Editing a nanobody against a nitroreductase

The binder covers a largely helical surface of a nitroreductase from the Terrabacteria group, taking in the start of the chain and several neighbouring loops. All structures and binding outcomes here are computed, and none is measured.

Target sequence: MNFLSMTKARYSVRKFSADPVEPERLDRILEAARNAPTAHNNQPQRIFVMQSPEALAIVDACTRGRFGAPVVLILCYDANESWKRKDGYDSGEVDLGIIGTHIMFEAVEQGLGTCWIAMFKPEEVRLRLSLPDHINPIAMMPIGHPAPDAEPYQFHDQRRLLADTVIRK

Starting nanobody, 117 residues: QVQLVESGGGLVQSGDSLRLSCTASGRTFSELIIGWYRQAPGKRRELVADITRYGFLVYADSVKGRFTISRDNTKDTVYLQMNSLKPEDTAVYYCNAKDILRFKNYWGKGTQVTVSS

Here is the predicted structure of the unmutated complex.
């Protein structure tokens, strides 16, 4: 299997088994996150690993999108550490998108599913985790063994033509 | 599309060793996560050990130091060497293969391991 085939096959898993995620697999996934590039190598990521019953209750207060996963990562960046362009652009969210993609593909290598959850309550996350103002939550990622009946979203294979999204100059 | 055949189970005494084997067919063996689960009567099926396609090993805590998983890609076979067996290791042992592209699990029919005290 090559990487191109993996990019076609990976999908957002929205049904998880309650079976625990083996700690060794999660450690490999977090190592992949650590290896991801960030602007100026600033490494502004702060990844909260939510596994305990108390932590998962916090997740469930903040989103409906846990889908039964036994682990959820809350992807944050530290705005004091993220690279800033002179025009005011902050690279923190893009850095976490790159990191999240590394997490997604290492999870596949470990036989685990993931989903990128943007529909969550950021202010509830801040309150329940007592986040400082400079720590910005941008996504949640449930991680787990896919349920036996998990399937891709029905339109997963609908892709625009390259000519529709690629502009050649 | 993956077929799995287990062998090597049996009845043994506490402290003995057994070696299970599982032969896979129907897909490129080296592209699978492959390993062993077990199920005792009245209990849920649980992971014993597996090997990712790049050779990363995972063991259940209950078997670490006693069991060793290995694979032979020339024979499309995975082995479980079970040393220092205990009565609580008594279960049906199932070979499992995971197709990581589709998140599909394939299961063998199982082989009984019984450890008497």
């Amino acid at each position: 299997m090559n990487f191109l085939s993996m990019t076609k096959a990976r999908y957002s898993v929205r049904k998880f088994s309650a079976d625990p995620v083996e700690p060794e697999r999660l450690d490999r996934i977090l190592e992949a996150a650590r290896n991801a590039p960030t602007a100026h190598n600033n490494q502004p990521q702060r990844i909260f690993v939510m596994q305990s019953p108390e932590a998962l209750a916090i997740v469930d207060a903040c989103t409906r999108g846990r889908f039964g996963a036994p682990v959820v990562l809350i992807l944050c960046y530290d705005a004091n550490e993220s690279w800033k362009r002179k025009d005011g652009y902050d690279s923190g969210e893009v850095d976490l998108g790159i990191i999240g993609t590394h997490i997604m593909f290492e999870a596949v290598e470990q036989g685990l599913g993931t989903c990128w959850i943007a529909m969550f309550k950021p202010e509830e996350v801040r309150l329940r985790l007592s986040l400082p103002d400079h720590i910005n939550p941008i996504a949640m990622m449930p991680i787990g063994h896919p349920a036996p009946d998990a399937e891709p979203y029905q339109f997963h294979d609908q892709r625009r033509l390259l000519a529709d999204t690629v502009i050649r100059k | 599309q993956v077929q799995l055949v287990e062998s090597g189970g049996g009845l043994v005494q506490s402290g003995d060793s057994l070696r299970l084997s599982c032969t896979a067919s129907g897909r490129t063996f080296s592209e699978l996560i492959i390993g062993w689960y077990r199920q005792a009567p009245g209990k849920r099926r649980e992971l014993v050990a597996d090997i990712t396609r790049y050779g990363f090993l995972v063991y259940a805590d209950s078997v670490k130091g006693r069991f060793t998983i290995s694979r032979d890609n020339t024979k499309d076979t995975v082995y479980l060497q079970m040393n220092s067996l205990k009565p609580e290791d008594t279960a049906v042992y199932y070979c499992n293969a995971k197709d990581i592209l589709r998140f599909k699990n394939y299961w063998g029919k199982g082989t009984q391991v019984t450890v008497s005290s």

Residues are numbered sequentially along each chain, not by an antibody convention. Every edit is to the binder, and each variant is built on and compared with the best design so far.

1. Q: Would V58E, in CDR2, likely compromise the binder's hold on the target? A: Yes, the predicted hold is far weaker. V58 packs against the target's E22 and R25, while the variant has no reliable pose. A charged side chain probably suits this spot poorly, especially an acid so near the target's E22 and E24. The starting design stays.

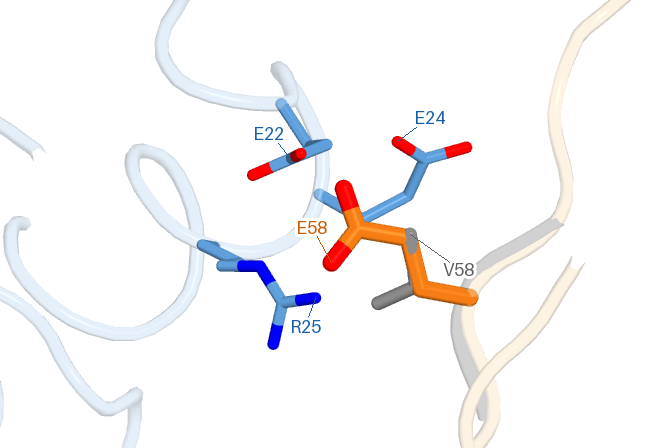
V58E overlaid on the earlier design's pose near target E22, E24 and R25, with the old side chain gray, the new one orange and target residues blue. Throughout, dashed lines are the polar contacts of just the one model drawn; the discussion ignores those that don't recur across predictions.

2. Q: Does Y54D, in CDR2, lose or gain affinity? A: It gains predicted affinity. Y54 lies against the target's E109, whereas D54 forms a salt bridge with the target's R28, plausibly a better use of the position. Elsewhere, binder R44 pairs with target D19, and binder F103 loses its packing on target G111 and L112. Y54D is carried forward.

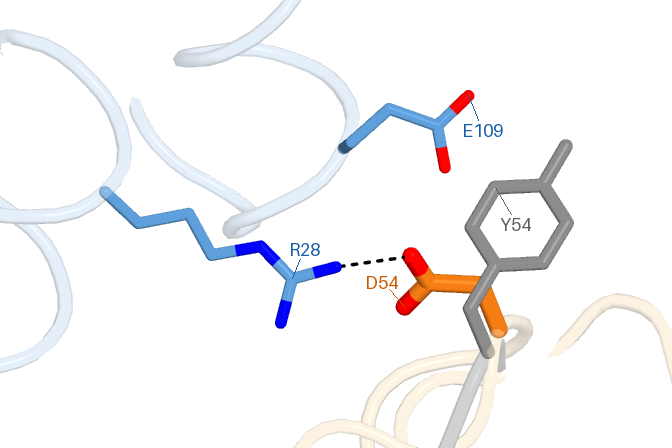
Y54D with target R28 and E109.

3. Q: Should E31L+I33H, in CDR1, be avoided? A: Yes, predicted binding drops sharply. L31 still touches the target's M1 but cannot make the hydrogen bond that E31 forms with its backbone. H33 trades packing on target Q110 for a hydrogen bond to target R25. Either loss could be responsible, and neither edit is kept.

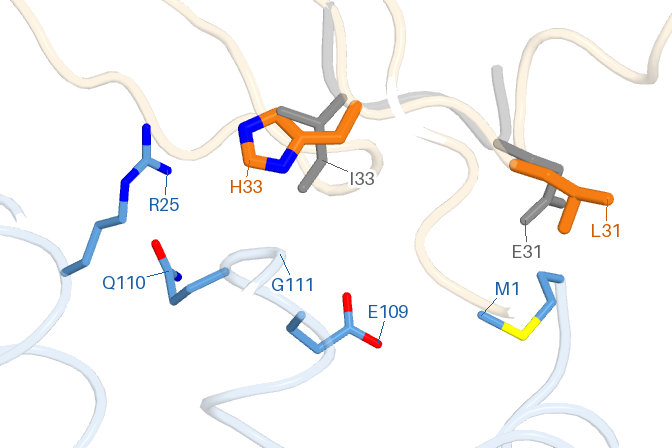
E31L+I33H with target M1, R25, E109, Q110 and G111.

4. Q: Is F56V, in CDR2, likely to compromise the hold? A: Yes, the modelled hold loosens greatly. The ring of F56 spans the target's E24, R28 and Q110, and with valine no dependable pose emerges. Valine is also hydrophobic, but is probably too small to cover the same surface. F56 stays.

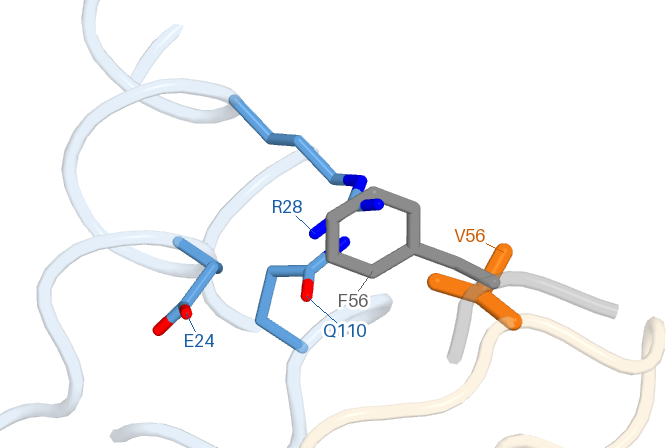
F56V with target E24, R28 and Q110.

5. Q: Is affinity lost or gained with F103Y, in CDR3? A: Neither, as predicted affinity is about the same. F103 rests on the target's Y11, and tyrosine also reaches target R10 and P146. The bridge from binder R44 to target D19 disappears, which may offset the added packing. The edit is not adopted.

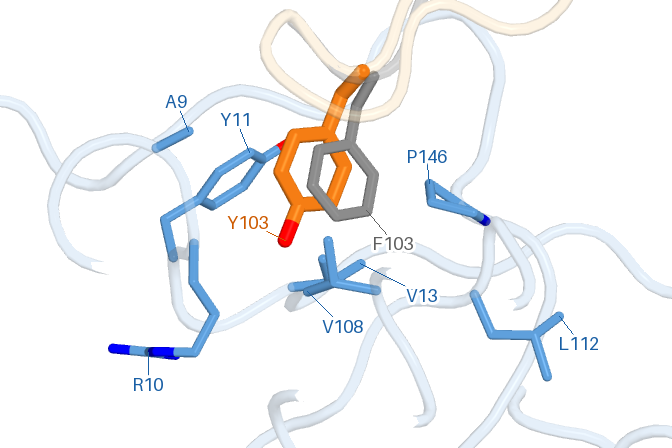
F103Y with target A9, R10, Y11, V13, V108, L112 and P146.

6. Q: Is I100R, in CDR3, an edit to avoid? A: Yes, computed binding drops. Arginine keeps isoleucine's contact with the target's V108 and adds packing and a salt bridge with target E109. These gains do not explain the decline, though partly burying a charge may cost more than the bridge returns. I100 stays.

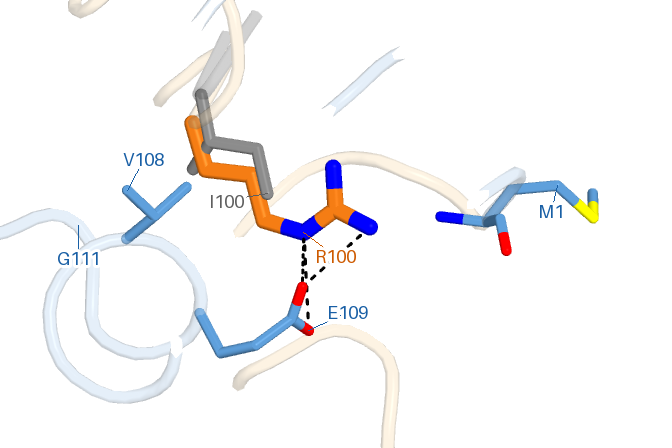
I100R with target M1, V108, E109 and G111.

7. Q: Would R53F+V58D, in CDR2, likely weaken the hold? A: Yes, the expected hold is much weaker. R53 lies against the target's M1 and forms a salt bridge with its E109, while V58 packs on its E22 and R25. The variant, which has no trustworthy pose, removes a positive charge and again puts an acid at 58. The two effects cannot be separated, and both edits are dropped.

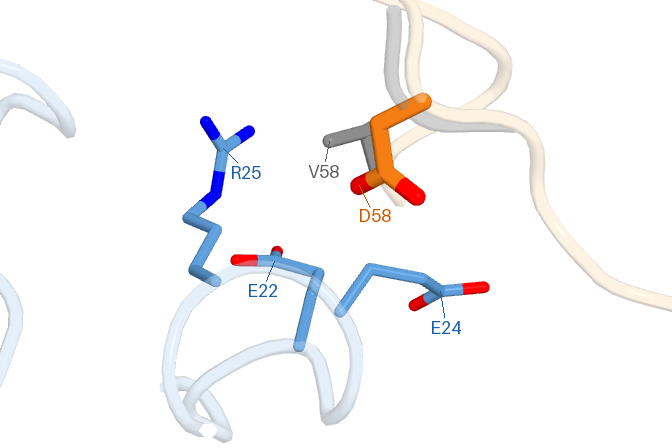
V58D overlaid on the earlier design's pose near target E22, E24 and R25.

8. Q: Does R53I+V58E, in CDR2, lose or gain affinity? A: It loses a great deal of predicted affinity. Isoleucine cannot replace R53's salt bridge to the target's E109, and the binder's placement becomes uncertain. V58E alone already fares very badly on the starting design, so this pair says little about position 53. Neither edit is kept.

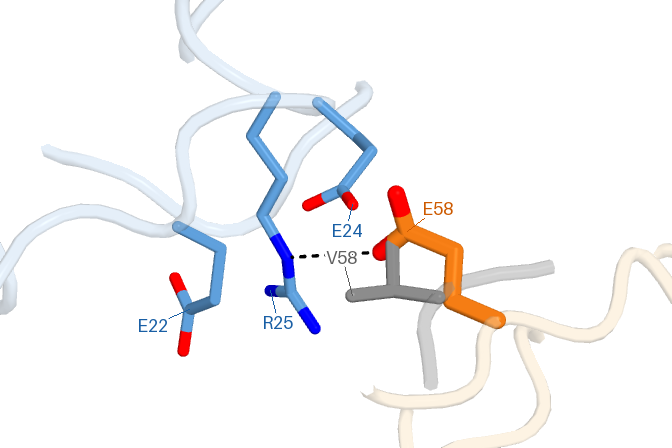
V58E with target E22, E24 and R25.

9. Q: Should R53N+F56N, in CDR2, be avoided? A: Yes, modelled binding falls steeply. Small, neutral asparagines replace both the charge that pairs with the target's E109 and the ring that covers its E24, R28 and Q110. No reliable pose remains, and either substitution might be enough to cause that. Both original residues stay.

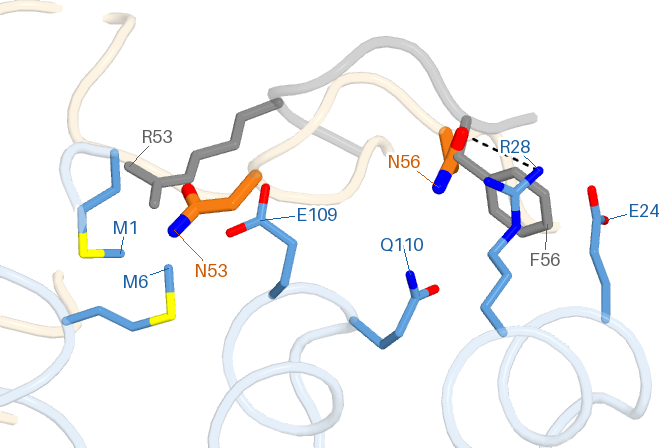
R53N+F56N with target M1, M6, E24, R28, E109 and Q110.

10. Q: Would D50E, in CDR2, likely compromise the hold? A: Yes, the predicted hold weakens greatly. Both acids form a salt bridge with the target's R25, but in the variant binder I33 no longer packs on target Q110. The extra methylene may push neighbouring groups out of register, so the same charge is not enough. D50 stays.

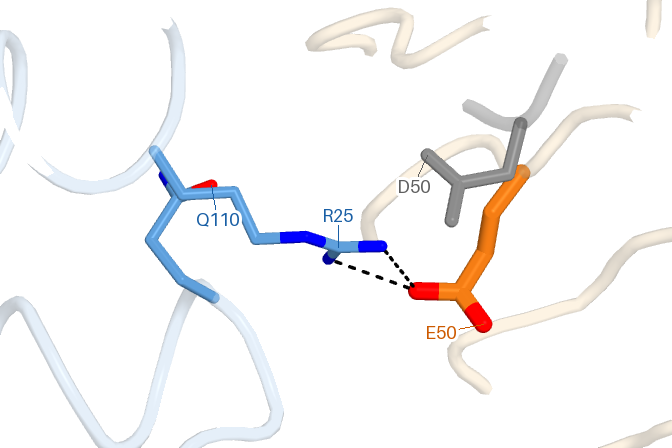
D50E with target R25 and Q110.

11. Q: Is affinity lost or gained with T52N+F103L, in CDR2 and CDR3? A: Predicted affinity rises. T52 only packs on the target's Q110, whereas the amide of N52 hydrogen-bonds to both Q110 and R25. L103 keeps the contact with target Y11 and also reaches target G111 and P146. Elsewhere, binder V58 touches target E24, and binder K104 forms a salt bridge with target E151. Neither edit can be credited alone, and both are carried forward alongside Y54D.

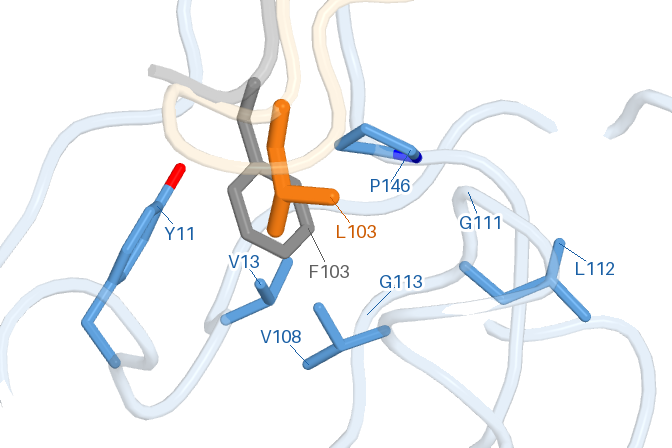
F103L with target Y11, V13, V108, G111, L112, G113 and P146.

12. Q: Is V58L+L101I, in CDR2 and CDR3, a pair to avoid? A: Yes, computed binding is far poorer. Like valine, L58 touches the target's E22, E24 and R25. L101 packs on the target's M1, S5, M6 and A9, but I101 keeps only M1 and A9. Thinner packing on this helix is a plausible cause, although extra bulk at 58 may also matter. The pair is dropped.

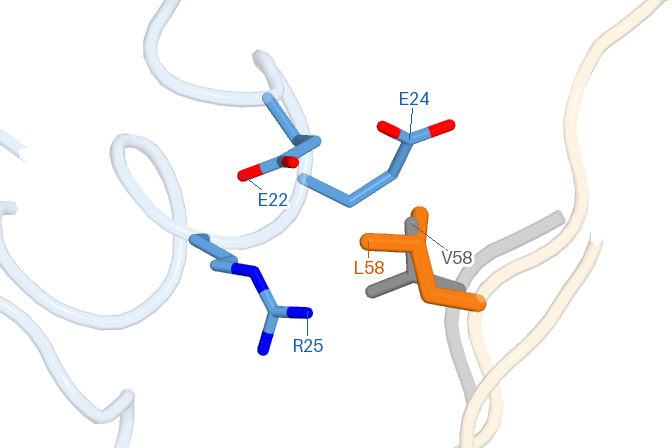
V58L with target E22, E24 and R25.

13. Q: Is V58T, in CDR2, likely to compromise the hold? A: Yes, the modelled hold is far weaker. V58 sits against the target's E22, E24 and R25, and threonine yields no convincing pose despite its similar shape. Together with V58E, this suggests that the site needs a nonpolar side chain, probably to meet the carbon portions of those charged residues. V58 stays.

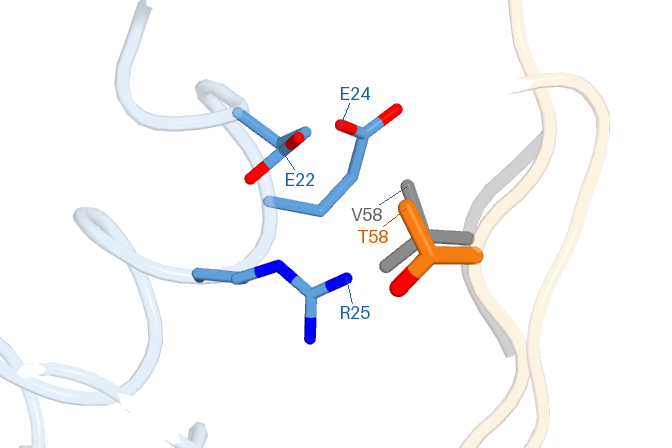
V58T with target E22, E24 and R25.

14. Q: Does K98Y, in CDR3, lose or gain affinity? A: It loses much of its predicted affinity. K98 only grazes the target's H145, while tyrosine packs on target G111 and hydrogen-bonds to its backbone. However, binder L103 loses its own contact with G111, and the bridge from binder K104 to target E151 breaks. The ring may displace the rest of CDR3. K98 stays.

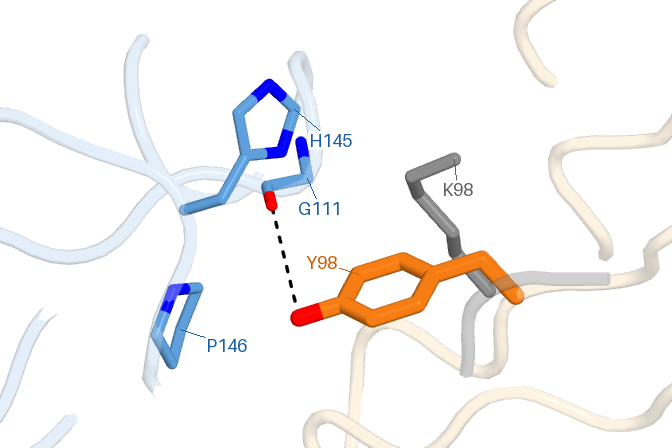
K98Y with target G111, H145 and P146.

15. Q: Should I100L, in CDR3, be avoided? A: Not necessarily, since it is predicted to be about neutral. I100 packs on the target's M1, V108 and E109, which leucine only brushes. Some neighbouring contacts also fade, while binder R102 gains one with target P152. The position seems to tolerate another aliphatic shape, but with no clear gain, I100 stays.

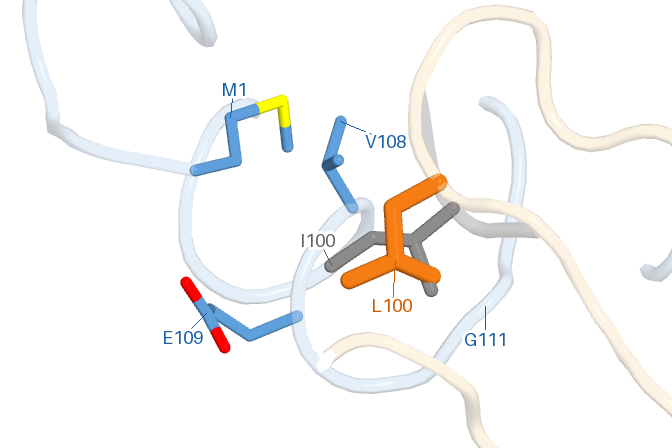
I100L with target M1, V108, E109 and G111.

16. Q: Would R53Y, in CDR2, likely weaken the hold? A: Yes, the expected hold is much weaker. Tyrosine still packs on the target's M1 but replaces the salt bridge to target E109 with a hydrogen bond. Binder E31 also loses contact with M1, and binder N52 loses its hydrogen bond to target Q110. Arginine's charge and reach appear to support this whole cluster. R53 stays.

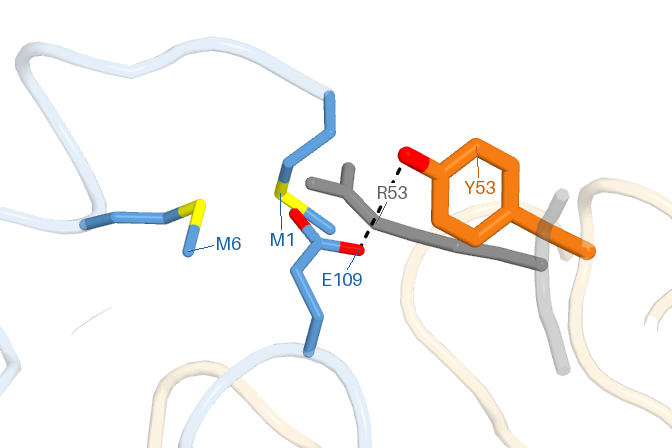
R53Y with target M1, M6 and E109.

17. Q: Is affinity lost or gained with D50S+L103R, in CDR2 and CDR3? A: Predicted affinity falls. S50 offers the target's R25 a hydrogen bond in place of a salt bridge. R103 keeps target Y11 and hydrogen-bonds to the backbone of target K8 and A9, but leaves target G111 and P146. Binder K104 also loses its bridge to target E151. Either edit could be the cause, and neither is kept.

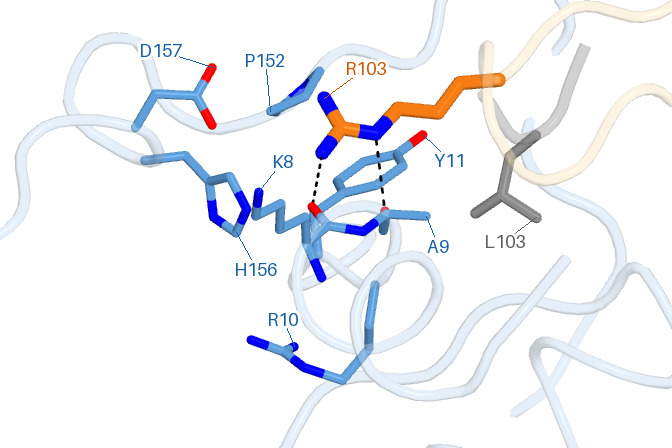
L103R with target K8, A9, R10, Y11, P152, H156 and D157.

18. Q: Should D50N, in CDR2, be avoided? A: Yes, modelled binding drops. Asparagine is close to aspartate in size but uncharged, and the salt bridge to the target's R25 dwindles to a faint touch. Read with D50E, this suggests that both the negative charge and the short side chain matter. D50 stays.

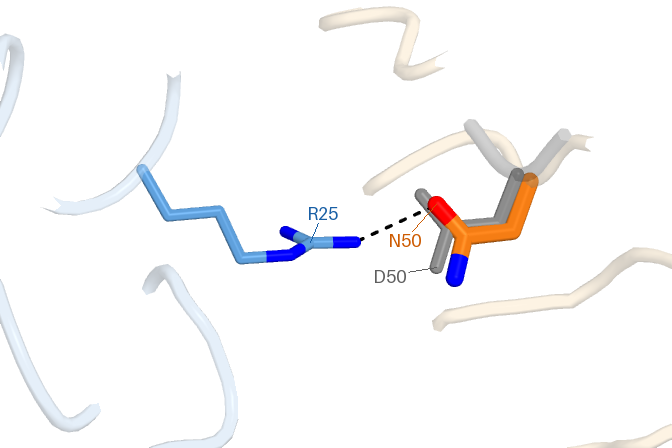
D50N with target R25.

The best design overall is variant 11, carrying T52N+Y54D+F103L. It is predicted to bind far better than the starting design, with moderate confidence in the modelled interface.

Final sequence: QVQLVESGGGLVQSGDSLRLSCTASGRTFSELIIGWYRQAPGKRRELVADINRDGFLVYADSVKGRFTISRDNTKDTVYLQMNSLKPEDTAVYYCNAKDILRLKNYWGKGTQVTVSS

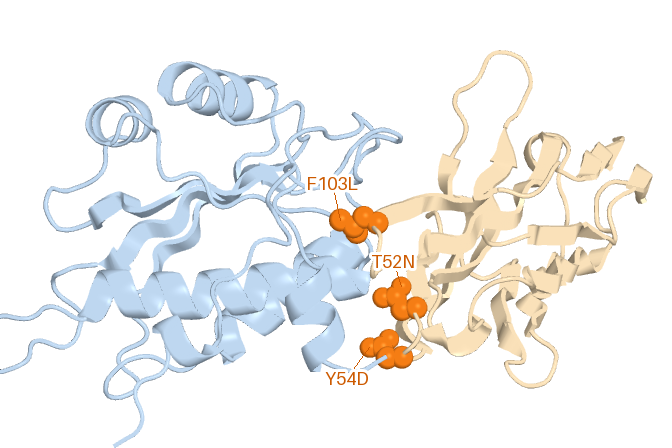
The whole final complex, with the target pale blue, the binder pale orange and the side chains that differ from the start as orange spheres.

Against this target, the predictions favor a closely fitted CDR2. They call for short acids at binder positions 50 and 54, facing target R25 and R28, and arginine at 53, facing target E109. They also favor a broad ring at 56, over target E24, R28 and Q110, and a small nonpolar valine at 58. Asparagine at 52 and leucine at 103 are favored as a pair.

In CDR3, the predictions favor isoleucine or leucine at 100, near target V108, and an uncharged, largely hydrophobic side chain at 103, against target Y11. Binder L101, E31 and I33, which meet the target's first residues and Q110, are best retained, though each is tested only in a pair. The edits to avoid are those that lengthen or neutralize D50, remove the charge at 53, shrink F56, make 58 polar, or put tyrosine at 98 or arginine at 100. A new hydrogen bond or salt bridge does not by itself ensure better predicted binding.